A nanobody against a bacterial YbjN domain-containing protein

The target is a bacterial YbjN domain-containing protein, or possibly one domain of it. Its site is mostly helical, running from Leu101 to His117 and flanked by Gln13 through Ala16 and by Glu75, Ile77 and His78. Every structure and binding outcome here comes from computation, with no experiment behind it.

Target sequence: MRTTQDIENYLTQLGADYKVIKEGLWMVNLKDVDIDNLVISYVPPLVVFRINLMPVPEKRREEFFKRLLELNAMEMIHGAYGLEGDKIVLIDTLQVENLDLNEIQASIEALYFAVSHHFQELTAYLK

Starting nanobody: EVQLVESGGGLVQPGGSLRLSCAASGRTDRVVGFGWFRQAPGKGRELVASISLVFPYTYYPDSVEGRFTISRDNAKRMVYLQMNSLRAEDTAVYYCAARSPLRGPDEYDYWGQGTQVTVSS

This is the structural model for those sequences.
């Protein structure tokens, strides 16, 4: 079973810009897409990757949620948009067992891709 | 659909150097990484270098580490493979490849046609 040190070593090998908030909690900055709140949590048997993306819009909520579901089905194989209280999140979850560098790389790259391609469209609903 | 076109292959003596180029076009906004693969006669295709577009991370197998360098120029949409200290066993067809976020770092969606590298006296 992978440890917090194994995960931290993988982030270092990737050259990720991360901070250790506390043991088992990392914050990753992805400069090219202005993501500064990708949080990685070690919660055995899982590792959770999470971005707080935006608040839920006050208007056109049905259209907005339908669009999120469409994006999940059509463009998200790793991770998904989700609703947490009054916030939209991007979340991906990996099993700690046999977790390797490739899996962490793939998860973060998918979240990066989602933000870089969807953010402008989604935040337009906040107007 | 990403289109990849390799160039720069040829004949070179052992100990020599070559630089391969890969021009990328089409939906390049949909890729998160590039790689160079090679295939020698009678052998399977093997990864010899990869580069992430998200992280400052490159990967090389032991067989080429220290001799090969992958790099990219995003403005020109070019990927390069600098090959130094070439050996006879480096003789192969070299392929440029690109991967979407739908793949892990070992699986690639788009491939060029290949360029021949021959290392011979």
């Amino acid at each position: 079973m992978r440890t917090t040190q194994d995960i931290e070593n993988y982030l270092t090998q990737l050259g990720a810009d991360y901070k250790v908030i506390k043991e088992g909690l990392w914050m990753v900055n992805l400069k090219d897409v202005d993501i500064d709140n990708l949080v990685i949590s070690y919660v055995p048997p899982l590792v959770v990757f999470r971005i707080n993306l935006m608040p839920v819009p006050e208007k056109r909520r049905e259209e907005f949620f339908k669009r999120l579901l469409e994006l999940n089905a059509m463009e998200m194989i790793h991770g998904a948009y989700g609703l947490e209280g009054d916030k939209i999140v991007l979340i991906d979850t990996l099993q700690v067992e046999n977790l390797d560098l490739n899996e962490i790389q793939a998860s973060i790259e998918a979240l990066y891709f989602a933000v870089s391609h969807h953010f402008q469209e989604l935040t337009a609903y906040l107007k | 659909e990403v289109q990849l076109v390799e160039s720069g292959g040829g004949l070179v003596q052992p100990g020599g150097s070559l630089r391969l180029s890969c021009a990328a076009s089409g939906r390049t906004d949909r890729v998160v990484g590039f790689g160079w693969f090679r295939q020698a006669p009678g052998k399977g295709r093997e990864l010899v270098a990869s580069i992430s577009l998200v992280f400052p991370y490159t990967y090389y197998p032991d067989s080429v580490e220290g001799r090969f360098t992958i790099s990219r120029d995003n403005a020109k949409r070019m990927v390069y493979l600098q090959m130094n200290s070439l050996r006879a066993e480096d003789t192969a067809v070299y392929y440029c490849a690109a991967r979407s976020p739908l793949r892990g770092p070992d699986e690639y969606d788009y491939w060029g046609q290949g360029t021949q590298v021959t290392v011979s006296s």

Numbering is sequential along each chain, rather than by an antibody scheme. The nanobody's CDR1 lies near target Phe113 and His117, CDR2 covers Leu14 and Ile108, and CDR3 reaches from Ile77 to Asn102. All three loops meet target Glu109. Mutations are always in the nanobody, and each variant is compared with the parent sequence, the best design so far.

With alanine in place of Pro56 and valine in place of Pro105, predicted engagement falls. Ala56 loses proline's contact with target Gly15, and neighbouring Phe55 leaves Glu109, while Val105 adds target Ala106 to its contacts. Losing either rigid proline could be responsible.

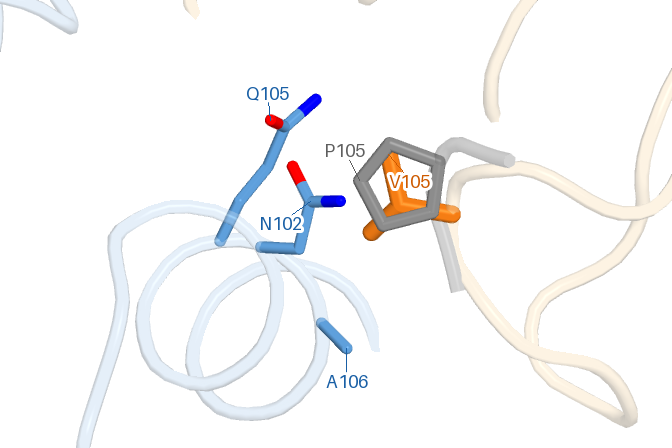
Valine in place of Pro105 beside target Asn102, Gln105 and Ala106, with the old side chain gray, the new orange and target residues blue. Only one of the repeated predictions is pictured each time, with dashes for its possible hydrogen bonds; the text follows the consensus of the predictions, so the two can differ.

Following substitution of tryptophan in place of Tyr57, the modelled complex is far less stable. Tyrosine rests against target Gln13, Leu14 and Leu101, whereas this variant cannot be placed reliably. The larger indole may not fit there.

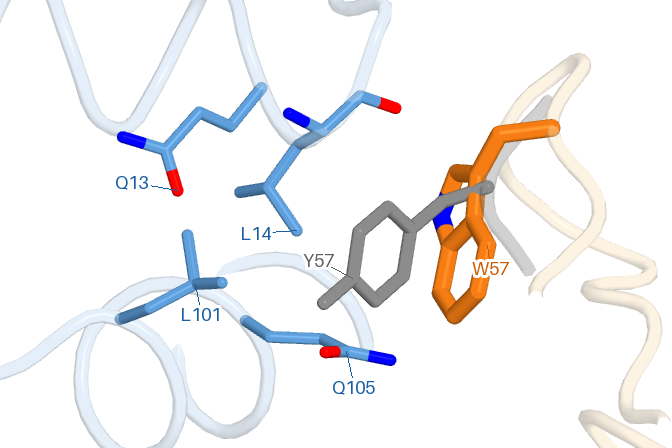
Tryptophan in place of Tyr57, with target Gln13, Leu14, Leu101 and Gln105.

A variant with phenylalanine in place of Tyr57 and asparagine in place of Asp106 is predicted to bind more loosely. Phe57 keeps the ring's contacts and adds target Gln105, but Asn106 only grazes target Asn102, where aspartate made a hydrogen bond. The cost could lie in the missing hydroxyl or the missing charge.

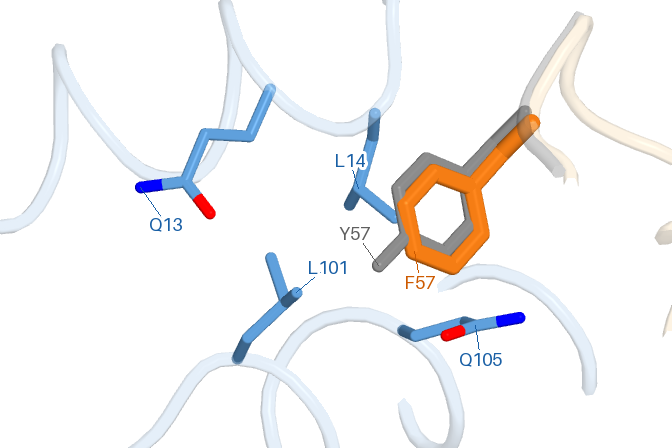
Phenylalanine in place of Tyr57, with target Gln13, Leu14, Leu101 and Gln105.

Aspartate in place of Ser52 sharply reduces predicted binding. Serine hydrogen-bonds to target Glu109, and without it no convincing arrangement emerges. Two carboxylates so close together would probably repel.

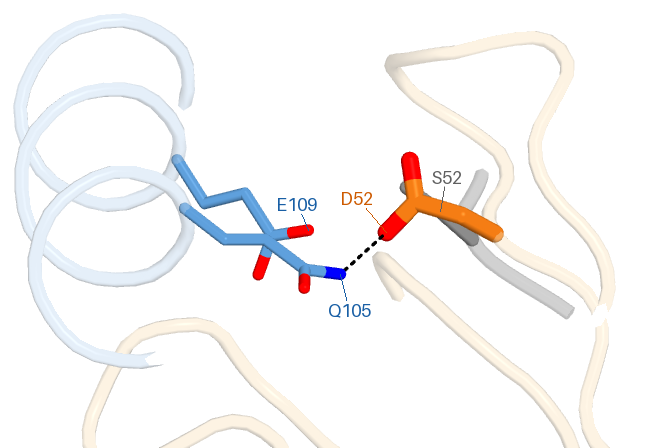
Aspartate in place of Ser52, with target Gln105 and Glu109.

With leucine in place of Phe55, computed affinity goes up. Leucine keeps the contacts with target Leu14, Ala16, Gln105 and Ile108 but leaves Glu109, and nanobody Asp106 loses its hydrogen bond. A smaller, branched side chain may sit more comfortably in this largely nonpolar patch. The variant becomes the parent sequence.

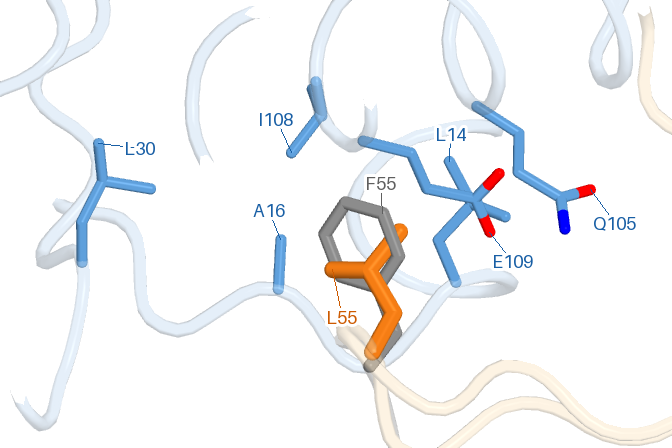
Leucine in place of Phe55, with target Leu14, Ala16, Gln105, Ile108 and Glu109.

Methionine in place of Leu55, together with phenylalanine in place of Leu102, leaves predicted engagement about the same. Met55 loses target Ala16, while Phe102 extends from target Ile77 to Glu75 and Phe113. The mutations may be neutral or may cancel, and neither is kept.

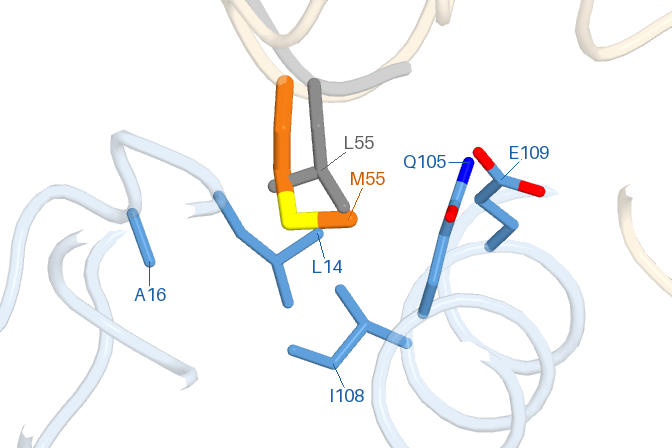
Methionine in place of Leu55, with target Leu14, Ala16, Gln105 and Ile108.

With arginine in place of Tyr57, the complex is expected to be less stable. Arginine stays on target Leu14 and Leu101, loses Gln13, and hydrogen-bonds to Asn102 and Gln105. Nanobody Asp106 also recovers its bond. These polar gains apparently fail to replace the fit of the tyrosine ring.

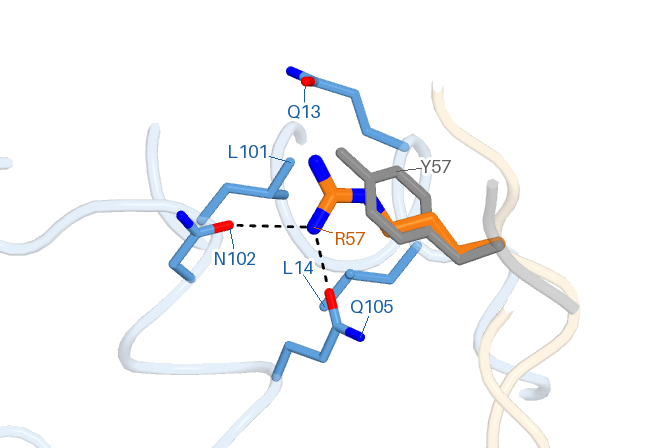
Arginine in place of Tyr57, with target Gln13, Leu14, Leu101, Asn102 and Gln105.

Serine in place of Val54, with lysine in place of Arg103, probably loosens the modelled binding. Ser54 still touches target Glu109 and Tyr112, neither residue at 103 makes a lasting contact, and Asp106 again regains its bond. The contacts offer little explanation, although serine presents less nonpolar surface to Tyr112.

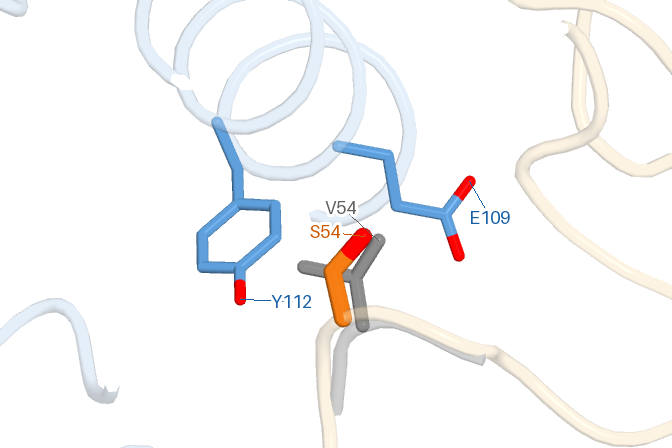
Serine in place of Val54, with target Glu109 and Tyr112.

Asparagine in place of Leu102 and lysine in place of Gly104 together enhance predicted binding. Where leucine lay against target Ile77, asparagine only brushes Ile77, His78 and Ala106. Position 104 has no persistent contact before or after, though nanobody Pro101 regains target Ala110. Loop shape or added positive charge near an acidic target might help, but the two effects cannot be separated. Both mutations join Leu55 in the parent sequence.

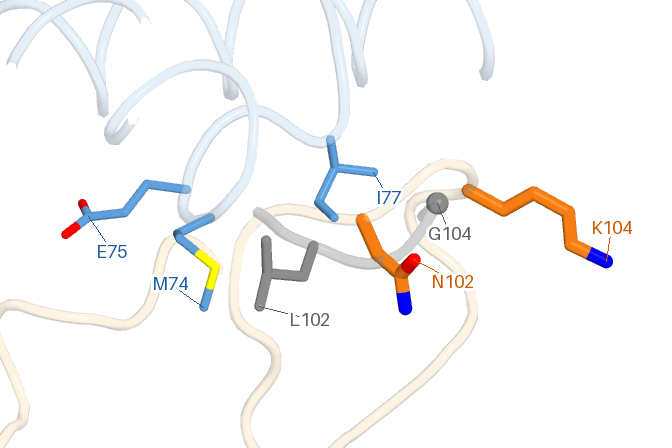
Asparagine in place of Leu102 and lysine in place of Gly104, with target Met74, Glu75 and Ile77.

Valine in place of Pro101 lowers computed affinity. It touches target Ala110 and Phe113 as proline does, and the nanobody's Asn102 settles against Ile77, but its Val32 loses Phe113. Proline's ring may hold CDR3 in a shape that also suits CDR1.

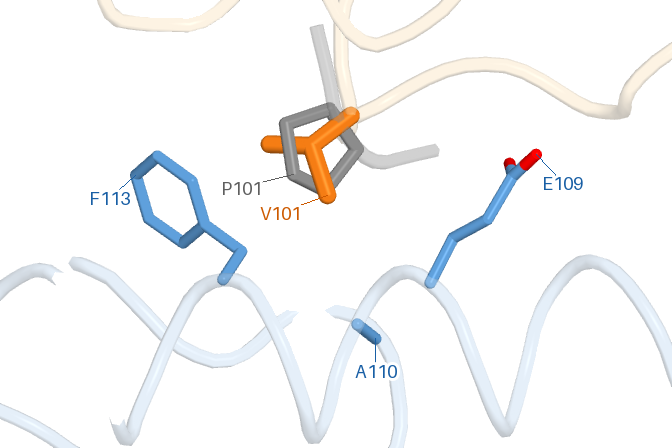
Valine in place of Pro101, with target Glu109, Ala110 and Phe113.

Valine in place of Pro101, now with tyrosine in place of Asn102, reduces predicted engagement. Tyr102 lies against target Ile77 and Pro105 picks up Ala106, yet Val32 again loses Phe113. The added ring does not make up for the valine.

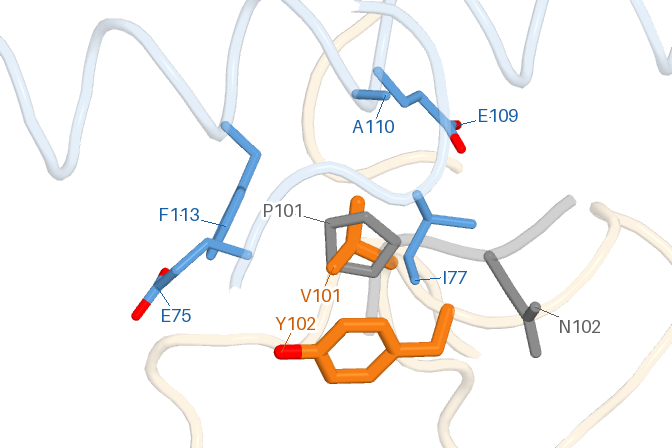
Valine in place of Pro101 and tyrosine in place of Asn102, with target Glu75, Ile77, Ala110 and Phe113.

With asparagine in place of Asp29 and glutamate in place of Leu55, the modelled complex is much less stable. Asn29 keeps the backbone hydrogen bond to target His117 and adds another. Glu55 loses target Gln105 and brings a charge against Leu14, Ala16 and Ile108, the likelier problem, though it is not tested alone. Elsewhere, contacts shift away from target Phe113 and Ala110 toward His78 and Ala106.

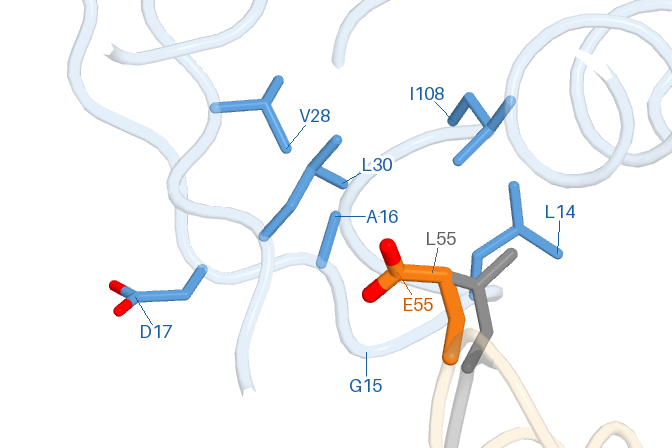
Glutamate in place of Leu55, with target Leu14, Ala16, Leu30 and Ile108.

Proline in place of Val32 is predicted to bind far more loosely. It still touches target Glu109 and Phe113, but all three loops rearrange: Arg30 leaves Phe113, Leu55 leaves Gln105 and Pro101 leaves Ala110. New contacts from nanobody Val54 and Asn102 do not compensate. Proline restricts the backbone and lacks an amide hydrogen, so it may distort CDR1.

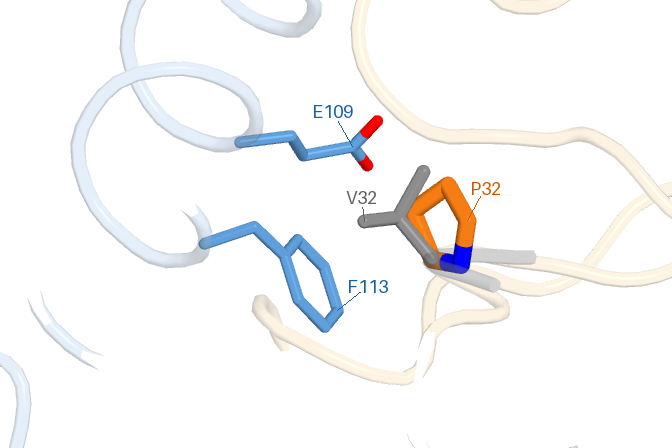
Proline in place of Val32, with target Glu109 and Phe113.

Glycine in place of Arg30, with alanine in place of Pro56, greatly reduces predicted binding. Arginine's packing against target Phe113 dwindles to glancing contact with Phe113 and His117, and Ala56 gives up Gly15 for a faint touch on target Lys31. Both mutations remove contact surface and probably make their loops more flexible.

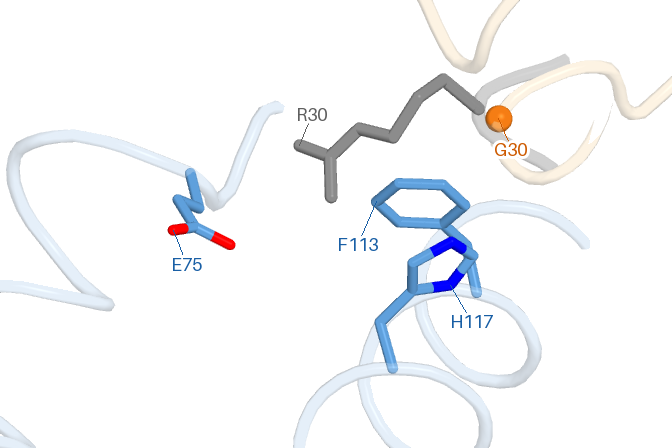
Glycine in place of Arg30, with target Glu75, Phe113 and His117.

With arginine in place of Ser52 and glutamine in place of Asn102, computed affinity drops steeply. No dependable model of the complex results. Arginine would complement target Glu109, so its bulk is a plausible obstacle. Alongside the aspartate result, this suggests little room at 52, although the glutamine may contribute.

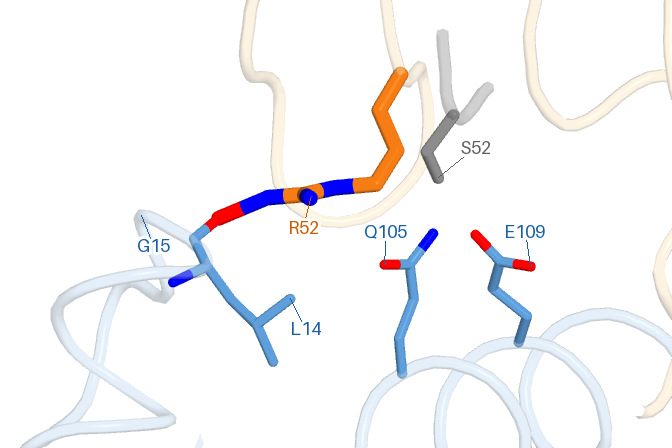
Arginine in place of Ser52, with target Leu14, Gly15, Gln105 and Glu109.

Glutamate in place of Asp29 and tyrosine in place of Arg99 reduce predicted engagement. Glu29 retains the backbone bond to target His117. Tyr99 hydrogen-bonds to target Gln105 and Glu109, but arginine's salt bridge to Glu109 is gone, and Pro105 leaves Gln105. The lost charge pairing seems the likelier cause.

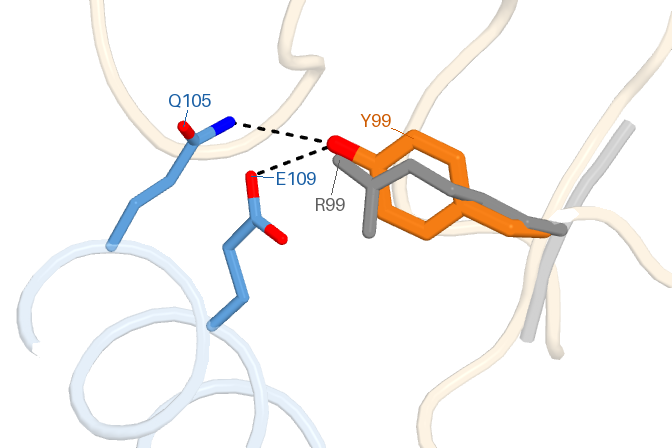
Tyrosine in place of Arg99, with target Gln105 and Glu109.

Following substitution of glycine in place of Arg30 and phenylalanine in place of Asn102, the complex is expected to be less stable. Phe102 meets target Glu75 and Ile77, and Pro105 trades Gln105 for Ala106, but Gly30 hardly reaches Phe113. Both glycine variants fare worse, which points toward Arg30 without isolating it.

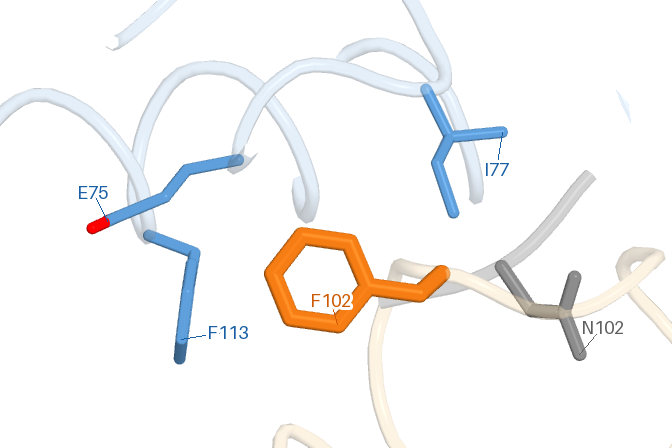
Phenylalanine in place of Asn102, with target Glu75, Ile77 and Phe113.

Leucine in place of Asp29, with phenylalanine in place of Pro101, gives much looser predicted binding. Leu29 keeps the backbone bond and rests against target His117. Phe101 retains target Phe113 but exchanges Ala110 for Glu75, perhaps because it is too large for proline's niche. Losing the aspartate may also matter.

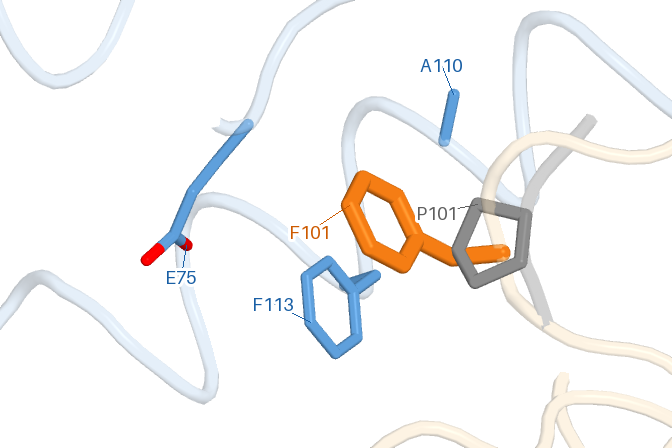
Phenylalanine in place of Pro101, with target Glu75, Ala110 and Phe113.

The best design carries leucine in place of Phe55, asparagine in place of Leu102 and lysine in place of Gly104. It is predicted to bind far better than the starting nanobody, with a confidently modelled interface that includes a backbone hydrogen bond from Arg103 to target His78.

Final nanobody: EVQLVESGGGLVQPGGSLRLSCAASGRTDRVVGFGWFRQAPGKGRELVASISLVLPYTYYPDSVEGRFTISRDNAKRMVYLQMNSLRAEDTAVYYCAARSPNRKPDEYDYWGQGTQVTVSS

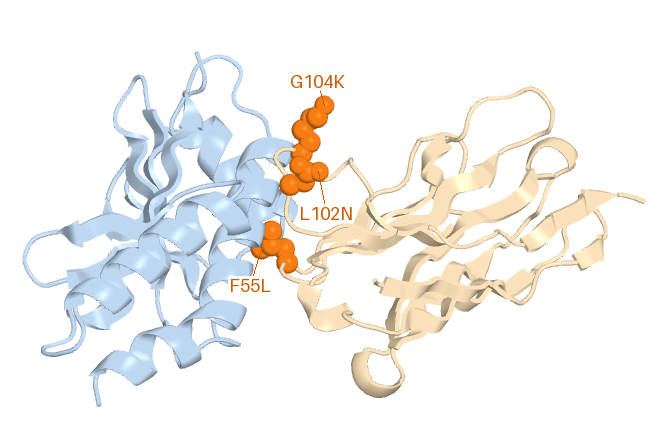
The final complex, with the target pale blue, the nanobody pale orange and the side chains that differ from the start as orange spheres.

The predictions favor a binder that meets target Glu109 with a small hydrogen-bond donor at 52 and a positive charge at 99, as serine and arginine do. The patch around target Leu14, Ala16 and Ile108 prefers a medium-sized nonpolar residue at 55, with leucine ahead of phenylalanine. Beside it, tyrosine at 57 suits target Gln13, Leu14 and Leu101 better than tryptophan or arginine.

Around target Phe113, the models favor keeping Val32 and Pro101, and more tentatively Arg30. Support for Val54 against target Tyr112 and Pro56 against Gly15 also comes only from paired mutations. Position 29 holds target His117 through its backbone with every side chain tried, and asparagine at 102 with lysine at 104 is favored as a pair. The predictions argue against acidic residues at 52 and probably 55, extra bulk at 52, 57 or 101, and proline at 32. Additional contacts alone are a poor guide to a better design at this site.